Reading substitutions in a minibinder against an antitoxin protein

The target is an MT0933-like antitoxin protein from Actinomycetes.

Target sequence: MQIDKQQILDLLRSTGDTGKADQAQQELPDQVDTERDSGLLSKLGIDVNDLLSKLPGGLGEKLGGLGDKLGGFGR

Starting binder, the first baseline: SPQKSQNFTILQIFFLMMRAKIRRMGASEKHVNIARELKDIIYEHRGYFLPSQVRRIIGDIDEFIRELEEEMQ

The predicted pose of the binder on its target:
């Protein structure tokens, strides 16, 4: 499964960290595969648990609960 | 629209990391049930997404469930 790089860049820019966005612009492929590119995402500081906290309502909590059933998304 | 785009990007990242983790752990009925639960959560919260986004990710999750079920045979 792949995610458009522009969507990831837009997310990073929303955090106000232009350094991360600039680094992602240069290092990520146009289509990002989280299986293959998970090391790059971690290096850029993209932690799914931090991202879940940005979701509205109880959605982030429910998704976090699913992640916990899998033992979490550490590395 | 920017909020829904951001929400969908986060959901996509979550799904792809969940899928990668399940593939490393191996297919099981527990993992199929977790994927089905993800679909229910997305549907219940569909107001935070565009209808086209919901259709796209539900389709991707359904395809993943099919792959797991075939592996389990």
């Amino acid at each position: 499964m792949q995610i458009d790089k522009q969507q990831i860049l837009d997310l990073l820019r929303s955090t106000g960290d232009t350094g991360k966005a600039d680094q992602a612009q240069q290092e990520l492929p146009d289509q990002v595969d989280t299986e293959r590119d998970s090391g790059l995402l971690s290096k850029l500081g993209i932690d799914v648990n931090d991202l879940l906290s940005k979701l509205p309502g109880g959605l982030g909590e429910k998704l976090g609960g699913l992640g916990d059933k899998l033992g979490g998304f550490g590395r | 629209s920017p909020q829904k785009s951001q929400n969908f990007t986060i959901l996509q990242i979550f799904f792809l990391m969940m899928r990668a983790k399940i593939r490393r752990m191996g297919a099981s009925e527990k993992h199929v049930n977790i994927a089905r639960e993800l679909k229910d959560i997305i549907y219940e919260h569909r107001g935070y997404f565009l209808p086209s986004q919901v259709r796209r990710i539900i389709g991707d999750i359904d395809e993943f469930i099919r792959e797991l079920e075939e592996e389990m045979q």

The structures here are computed models, and the outcomes come from predicted interface scores, not from measured affinities.

Q: The first candidate puts asparagine in place of Arg23, on the binder's first helix. Does the modelled interaction change?

A: It stays about the same, so the baseline is kept. The binder's Arg23 packs on the target's Glu35 and forms a salt bridge with it, while Asn23, shorter and uncharged, only grazes Glu35. The lost pairing may matter little because the binder's Arg19 also forms a salt bridge with Glu35.

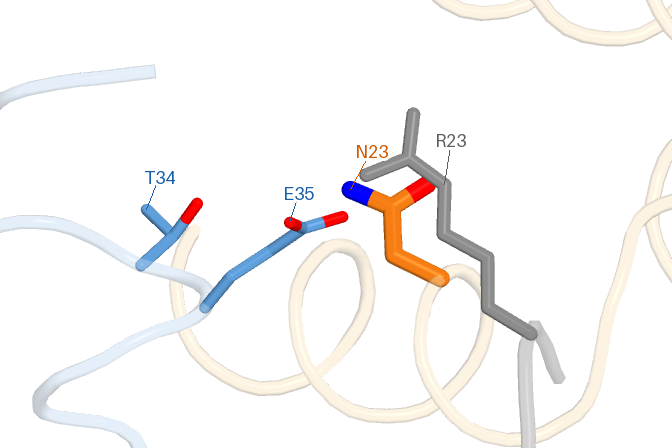
Asparagine in place of Arg23, near the target's Thr34 and Glu35, with the old side chain gray, the new one orange and the target's residues blue. Only one of the repeated predictions is pictured each time, with dashes for its possible hydrogen bonds; the discussion ignores those that don't recur across predictions.

Q: What if two residues on the binder's third helix change together, with isoleucine in place of Arg56 and glutamate in place of Asp60?

A: The modelled interaction gets stronger, and both substitutions join the baseline. Arg56 only grazes the target's Gln2, whereas Ile56 packs on the target's Met1. Glu60 keeps Asp60's packing on Met1 but places a negative charge near the target's Glu35. A hydrophobic side chain plausibly suits Met1 better than a charged one, though the pair is not separated.

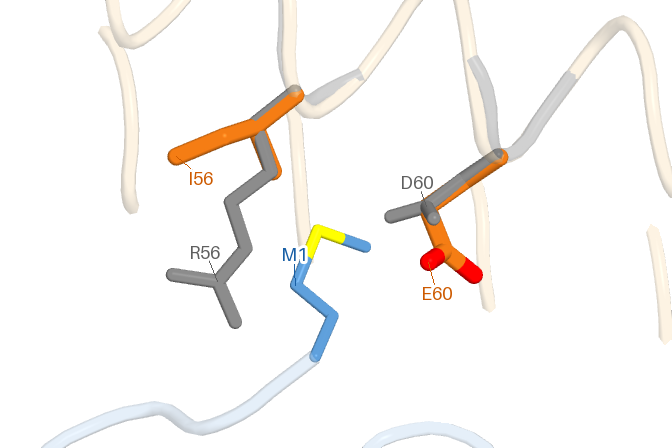
Isoleucine in place of Arg56 and glutamate in place of Asp60 near the target's Met1, with the old binder laid onto the new pose.

Q: How does the baseline respond to lysine in place of Arg19, on the first helix, along with arginine in place of Glu60?

A: The modelled interaction gets weaker, and neither substitution is kept. Arg19 packs on the target's Glu35, forms a salt bridge with it and hydrogen-bonds to the backbone of Thr34; Lys19 only grazes both. Arg60 still packs on Met1 and removes the like charge near Glu35. The binder's Arg23 also loses its salt bridge with Glu35, so the weakening may reflect poorer charge pairing overall.

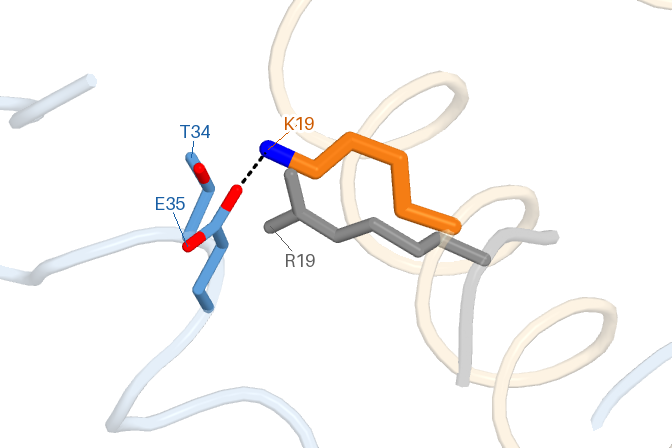
Lysine in place of Arg19, beside the target's Thr34 and Glu35.

Q: Near the start of the first helix, what does leucine in place of Gln6 do on its own?

A: It makes the modelled interaction weaker, so Gln6 stays. Both side chains pack on the target's Leu11. The one contact that disappears belongs to a neighbor, the binder's Ser5, which no longer hydrogen-bonds to the target's Gln7. Leucine cannot hydrogen-bond through its side chain as glutamine can, but these contacts do not fully explain the result.

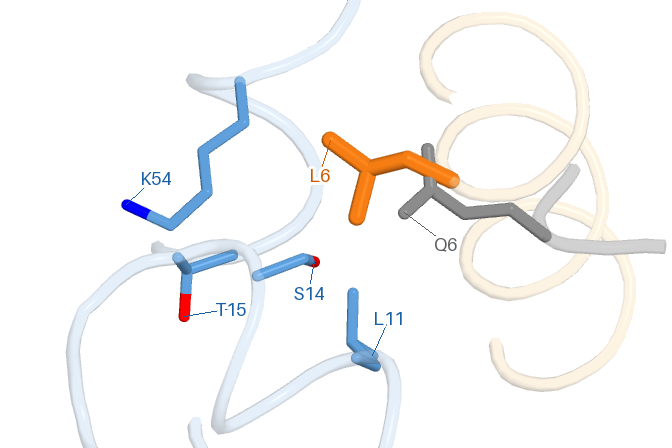
Leucine in place of Gln6, with the target's Leu11, Ser14, Thr15 and Lys54.

Q: Can four substitutions work together: methionine in place of Leu11, asparagine in place of Gln12 and leucine in place of Met18 on the first helix, and methionine in place of Phe49 in a loop?

A: The modelled interaction gets weaker, and the baseline stands. Met11 gains packing on the target's Leu55 and Leu59, and Leu18 keeps Met18's packing on Leu70 and Phe73. Against that, Asn12 loses Gln12's packing on Met1 and Ile3, and Met49 has no lasting contact where Phe49 packs on Leu59. Asparagine's shorter side chain may reach less far, but no single substitution can be blamed.

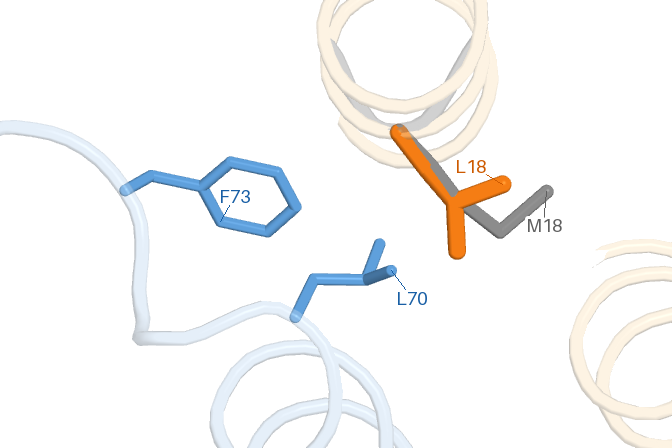
Leucine in place of Met18 near the target's Leu70 and Phe73, with the old binder laid onto the new pose.

Q: What happens when methionine alone stands in place of Leu16, midway along the first helix?

A: The modelled interaction gets stronger, and Met16 is carried forward. Leucine and methionine pack on the same target residues, Thr34, Ser38 and Leu41, while the neighboring Ile13 of the binder gains packing on Leu41. Methionine's longer, flexible side chain may fill this patch a little better.

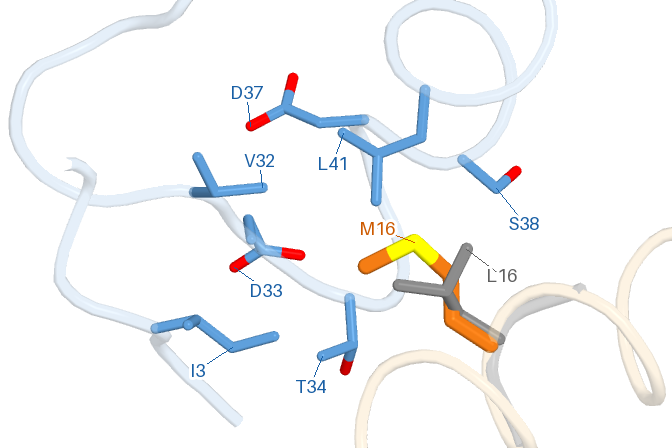
Methionine in place of Leu16, among target residues including Val32, Thr34, Ser38 and Leu41.

Q: Two hydrophobic residues on the first helix change next: phenylalanine in place of Ile10 and leucine in place of Met17. Is the larger ring an advantage?

A: No: the modelled interaction gets much weaker, and the baseline is unchanged. Phe10 keeps Ile10's packing on the target's Leu11, Leu51, Leu52 and Leu55 and adds Leu63. Leu17 keeps Phe73 but loses Val48, and the binder's Ile13 loses Leu41 and Leu51. Phenylalanine's bulk may disturb its surroundings, though Leu17 could share the blame.

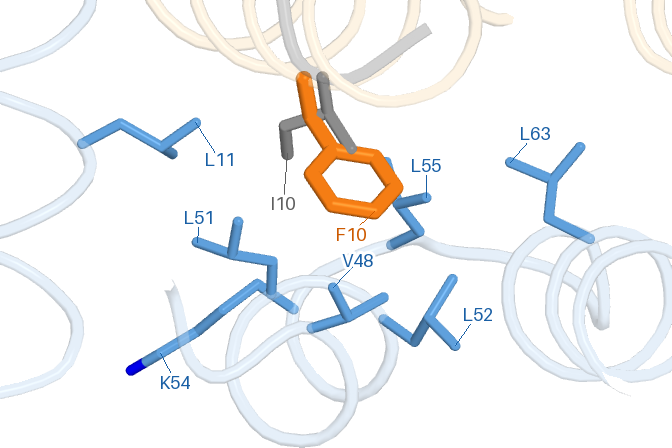
Phenylalanine in place of Ile10, with target residues including Leu11, Leu51, Leu52, Leu55 and Leu63.

Q: And a smaller side chain at the same position, with valine in place of Ile10 and histidine in place of the nearby Thr9?

A: Again the modelled interaction gets much weaker, and neither substitution is kept. Val10 still packs on the same four target leucines. His9 gains a hydrogen bond to the target's Gln7 but gives up Thr9's packing on Leu11. Valine is smaller than isoleucine and may fill the site less well; the two effects remain tangled.

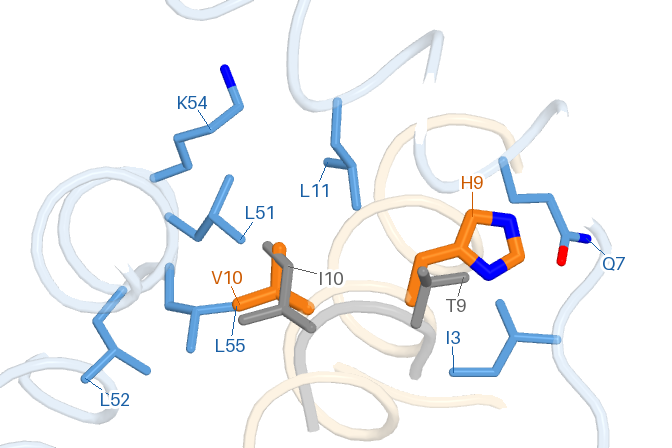
Histidine in place of Thr9 and valine in place of Ile10, with target residues including Gln7, Leu11, Leu51 and Leu55.

Q: What follows from proline in place of Gln6, leucine in place of Met16 and serine in place of Ala20 on the first helix, plus glutamate in place of Ile56 on the third?

A: The modelled interaction gets much weaker, and all four are dropped. Pro6 still packs on the target's Leu11, Leu16 on Thr34, Ser38 and Leu41, and Glu56 on Met1. Ser20 grazes Ser42 instead of Ser38. A charged glutamate may be a poor match for Met1, but the contacts alone do not account for so large a drop.

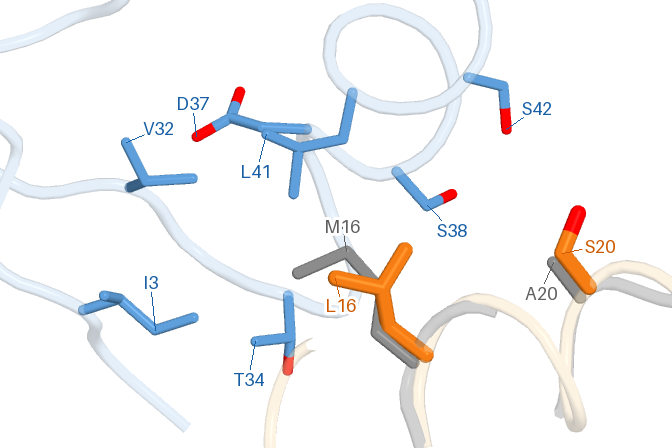
Leucine in place of Met16 and serine in place of Ala20, with target residues including Thr34, Ser38, Leu41 and Ser42.

Q: Tyrosine now goes in twice, in place of Gln12 on the first helix and in place of Phe49 in the loop. Do the aromatic rings help?

A: The modelled interaction gets much weaker, so the baseline holds. Tyr12 keeps Gln12's packing on the target's Met1 and Ile3, adds Thr34 and hydrogen-bonds to the backbone of Met1; Tyr49 still packs on Leu59. Elsewhere, the binder's Arg23 loses its salt bridge with Glu35, and Arg19 loses its hydrogen bond to the backbone of Thr34. Those lost polar links may outweigh the gains, though this is uncertain.

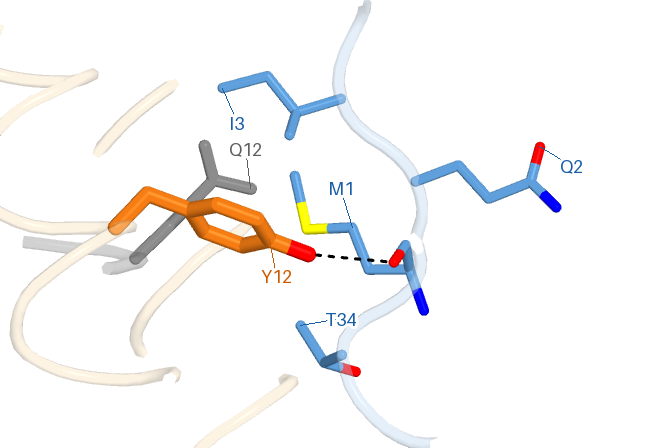
Tyrosine in place of Gln12, with the target's Met1, Gln2, Ile3 and Thr34.

Q: On the first helix, how do tyrosine in place of Ser5 and leucine in place of Arg19 fare together?

A: The modelled interaction is about the same, and the baseline remains. Tyr5 only grazes the target's Gln7, to which Ser5 hydrogen-bonds. Leu19, being uncharged, loses Arg19's salt bridge with Glu35 and its hydrogen bonds to Thr34. Those polar links may contribute less than their number suggests.

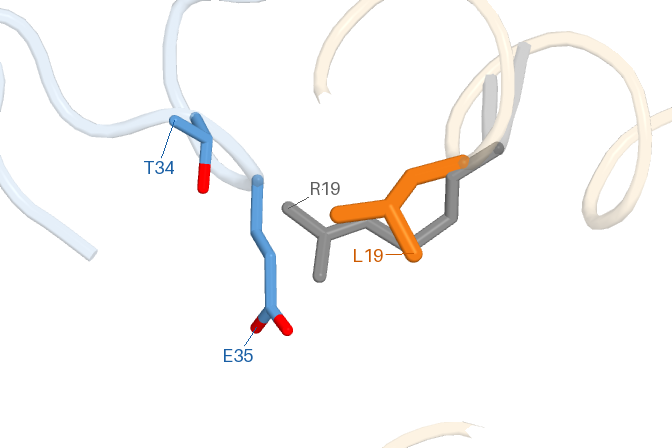
Leucine in place of Arg19, beside the target's Thr34 and Glu35.

Q: Four substitutions arrive near the binder's start: leucine in place of Pro2 in a loop, then proline in place of Ser5, phenylalanine in place of Gln12 and tyrosine in place of Arg19 on the first helix. What do they do?

A: The modelled interaction gets stronger, and all four enter the baseline. Phe12 keeps Gln12's packing on the target's Met1 and Ile3 and spreads to Gln2, Val32 and Thr34. Tyr19 still packs on Glu35 without the salt bridge or hydrogen bonds. Pro5 loses Ser5's hydrogen bond to Gln7, and residue 2 touches nothing steadily before or after. Phenylalanine's large hydrophobic ring is a plausible contributor, but its share is not isolated.

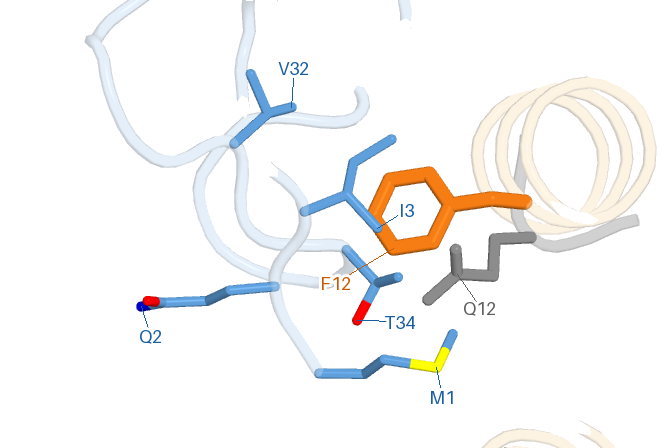
Phenylalanine in place of Gln12, with the target's Met1, Gln2, Ile3, Val32 and Thr34.

Q: What about tyrosine in place of Phe14 and arginine in place of Met16 on the first helix, alanine in place of Glu37 on the second, and leucine in place of Ile56 on the third?

A: The modelled interaction gets much weaker, and none is kept. Tyr14 hydrogen-bonds to the backbone of the target's Leu63 and Gly67 but no longer packs on Leu66. Arg16 swaps Met16's broad packing, which includes Val32 and Leu41, for Met1 alone. Ala37 loses Glu37's salt bridge with Lys69, and Leu56 loses Met1. A charged arginine in a largely hydrophobic patch is a likely problem, but not a proven one.

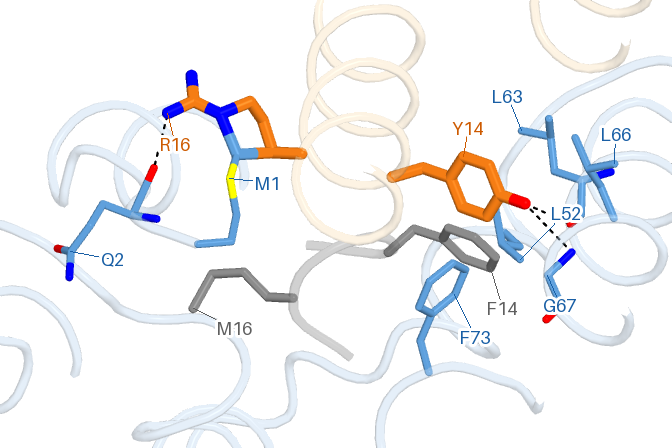
Tyrosine in place of Phe14 and arginine in place of Met16, with target residues including Met1, Leu52, Leu63, Leu66 and Phe73.

Q: Next come tyrosine in place of Thr9, aspartate in place of Tyr19 and isoleucine in place of Lys21 on the first helix, with phenylalanine in place of Ile34 on the second. Does the interface tolerate them?

A: It does not: the modelled interaction gets much weaker, and the baseline stays. Tyr9 trades the target's Ile8 and Leu11 for Ile3. Asp19 leaves Glu35 for Ser38, and Phe34 loses Lys69. Ile21 loses Lys21's hydrogen bonds to the backbone of Leu70 and Gly72, which its hydrocarbon side chain cannot make. That loss may weigh heavily, though the four are not separated.

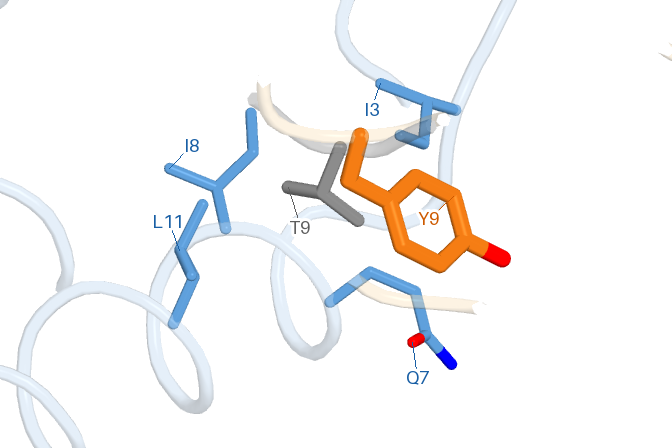
Tyrosine in place of Thr9, with the target's Ile3, Gln7, Ile8 and Leu11.

Q: Suppose tyrosine in place of Phe14 is paired only with alanine in place of Glu60 on the third helix. Does anything shift?

A: The modelled interaction is about the same, so the baseline is retained. Tyr14 again exchanges packing on the target's Leu66 and Gly67 for hydrogen bonds to the backbone of Leu63 and Gly67. Ala60 keeps packing on Met1 but loses Glu60's hydrogen bonds to Thr34 and the backbone of Met1. It also removes a negative charge near Glu35, which may offset that loss.

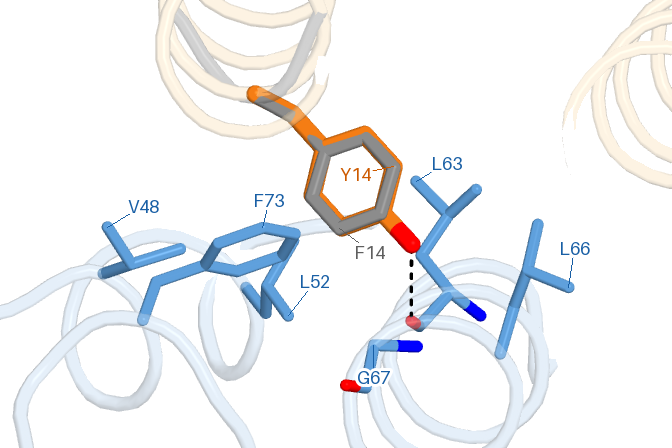
Tyrosine in place of Phe14, with target residues including Leu52, Leu63, Leu66, Gly67 and Phe73.

Q: The same tyrosine in place of Phe14 returns, now with isoleucine in place of Glu37 on the second helix. Is the outcome different?

A: Once more the modelled interaction is about the same, and the baseline is unchanged. Tyr14 makes the same exchange of packing for hydrogen bonds. Ile37 still packs on the target's Leu66 but cannot form Glu37's salt bridge with Lys69, having no charge. Hydrophobic packing may compensate for the missing pair.

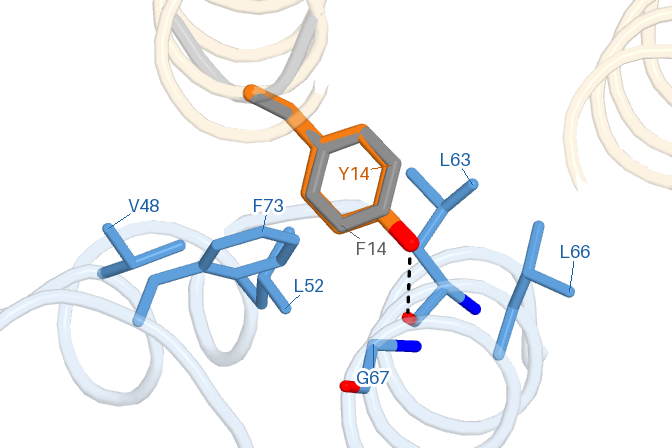
Tyrosine in place of Phe14, shown with the target's Val48, Leu52, Leu63, Leu66, Gly67 and Phe73.

Q: How does the baseline compare with a candidate carrying valine in place of Ile10, phenylalanine in place of Leu11 and glycine in place of Ala20 on the first helix, and leucine in place of Glu37 on the second?

A: The candidate's modelled interaction is weaker, and its substitutions are set aside. Val10 packs on the same four target leucines as Ile10, and Phe11 gains Met1. Gly20 merely grazes Ser38, on which Ala20 packs, and Leu37 loses the salt bridge with Lys69. Smaller side chains at 10 and 20 may fill the interface less well, but the cause is shared among four changes.

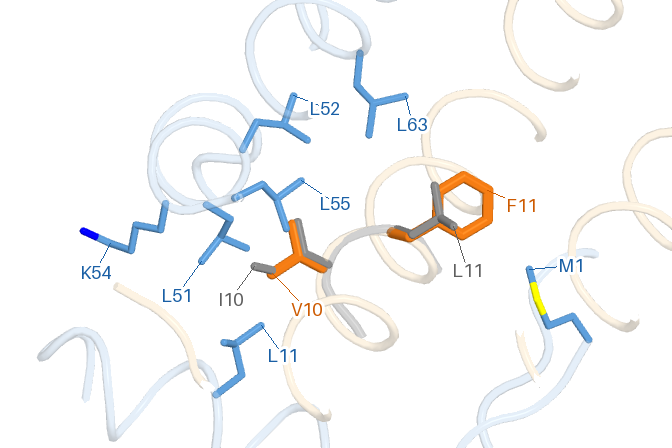
Valine in place of Ile10 and phenylalanine in place of Leu11, with target residues including Met1, Leu11, Leu51, Leu55 and Leu63.

Q: What do methionine in place of Ile10, tyrosine in place of Phe12 and leucine in place of Ile22 on the first helix do alongside leucine in place of Glu44 on the second?

A: They make the modelled interaction weaker, and the baseline is kept. Met10 trades the target's Leu52 for Lys54. Tyr12 gains hydrogen bonds to Thr34 and the backbone of Met1 but loses packing on Gln2, Val32 and Thr34. Leu22 still packs on Leu70, while Leu44 loses Glu44's salt bridge with Lys62. Tyrosine's polar hydroxyl may suit this hydrophobic patch less than phenylalanine does, but the effects are mixed.

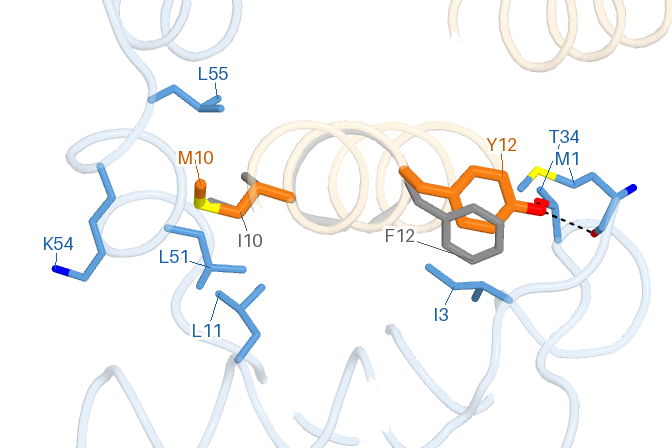
Methionine in place of Ile10 and tyrosine in place of Phe12, with target residues including Met1, Ile3, Leu11, Thr34 and Leu51.

The overall best is the baseline that gained Leu2, Pro5, Phe12 and Tyr19, on top of Met16, Ile56 and Glu60. Its modelled interaction is much stronger than that of the starting binder.

Final binder: SLQKPQNFTILFIFFMMMYAKIRRMGASEKHVNIARELKDIIYEHRGYFLPSQVRIIIGEIDEFIRELEEEMQ

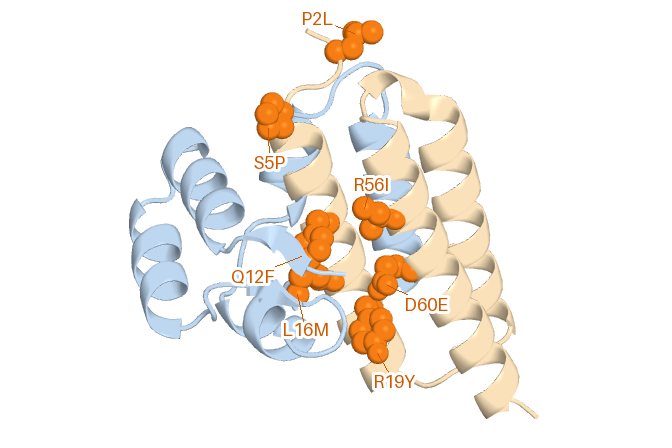
The whole final complex, with the target pale blue, the binder pale orange and the side chains that differ from the start as orange spheres.

What does this target want from a binder? The predictions favor a first helix with a hydrophobic face. Ile10 sits against the target's Leu11, Leu51, Leu52 and Leu55; phenylalanine, valine and methionine there all appear in weaker candidates, though never alone. Position 12 favors phenylalanine against Met1, Ile3 and Val32, while asparagine and tyrosine occur only in weaker groups. Position 16 favors methionine, whose gain over leucine is seen in isolation. At position 14, an aromatic ring packs on Leu52, Leu63 and Phe73, and tyrosine is tolerated in two of its three candidates.

Around that core, Lys21 reaches the backbone of Leu70 and Gly72, and Ile56 covers Met1. Both look worth keeping, though their replacements were tested only in groups. Gln6 is better supported, since leucine alone weakens the prediction.

Salt bridges look less decisive. Losing Arg23's costs nothing noticeable, tyrosine at 19 belongs to the best design, and isoleucine at 37 is tolerated alongside Tyr14. The predictions advise against placing charge in the hydrophobic patches, as with arginine at 16 or glutamate at 56, and against assuming that an extra contact means a stronger interaction. Where substitutions came together, these lessons remain provisional.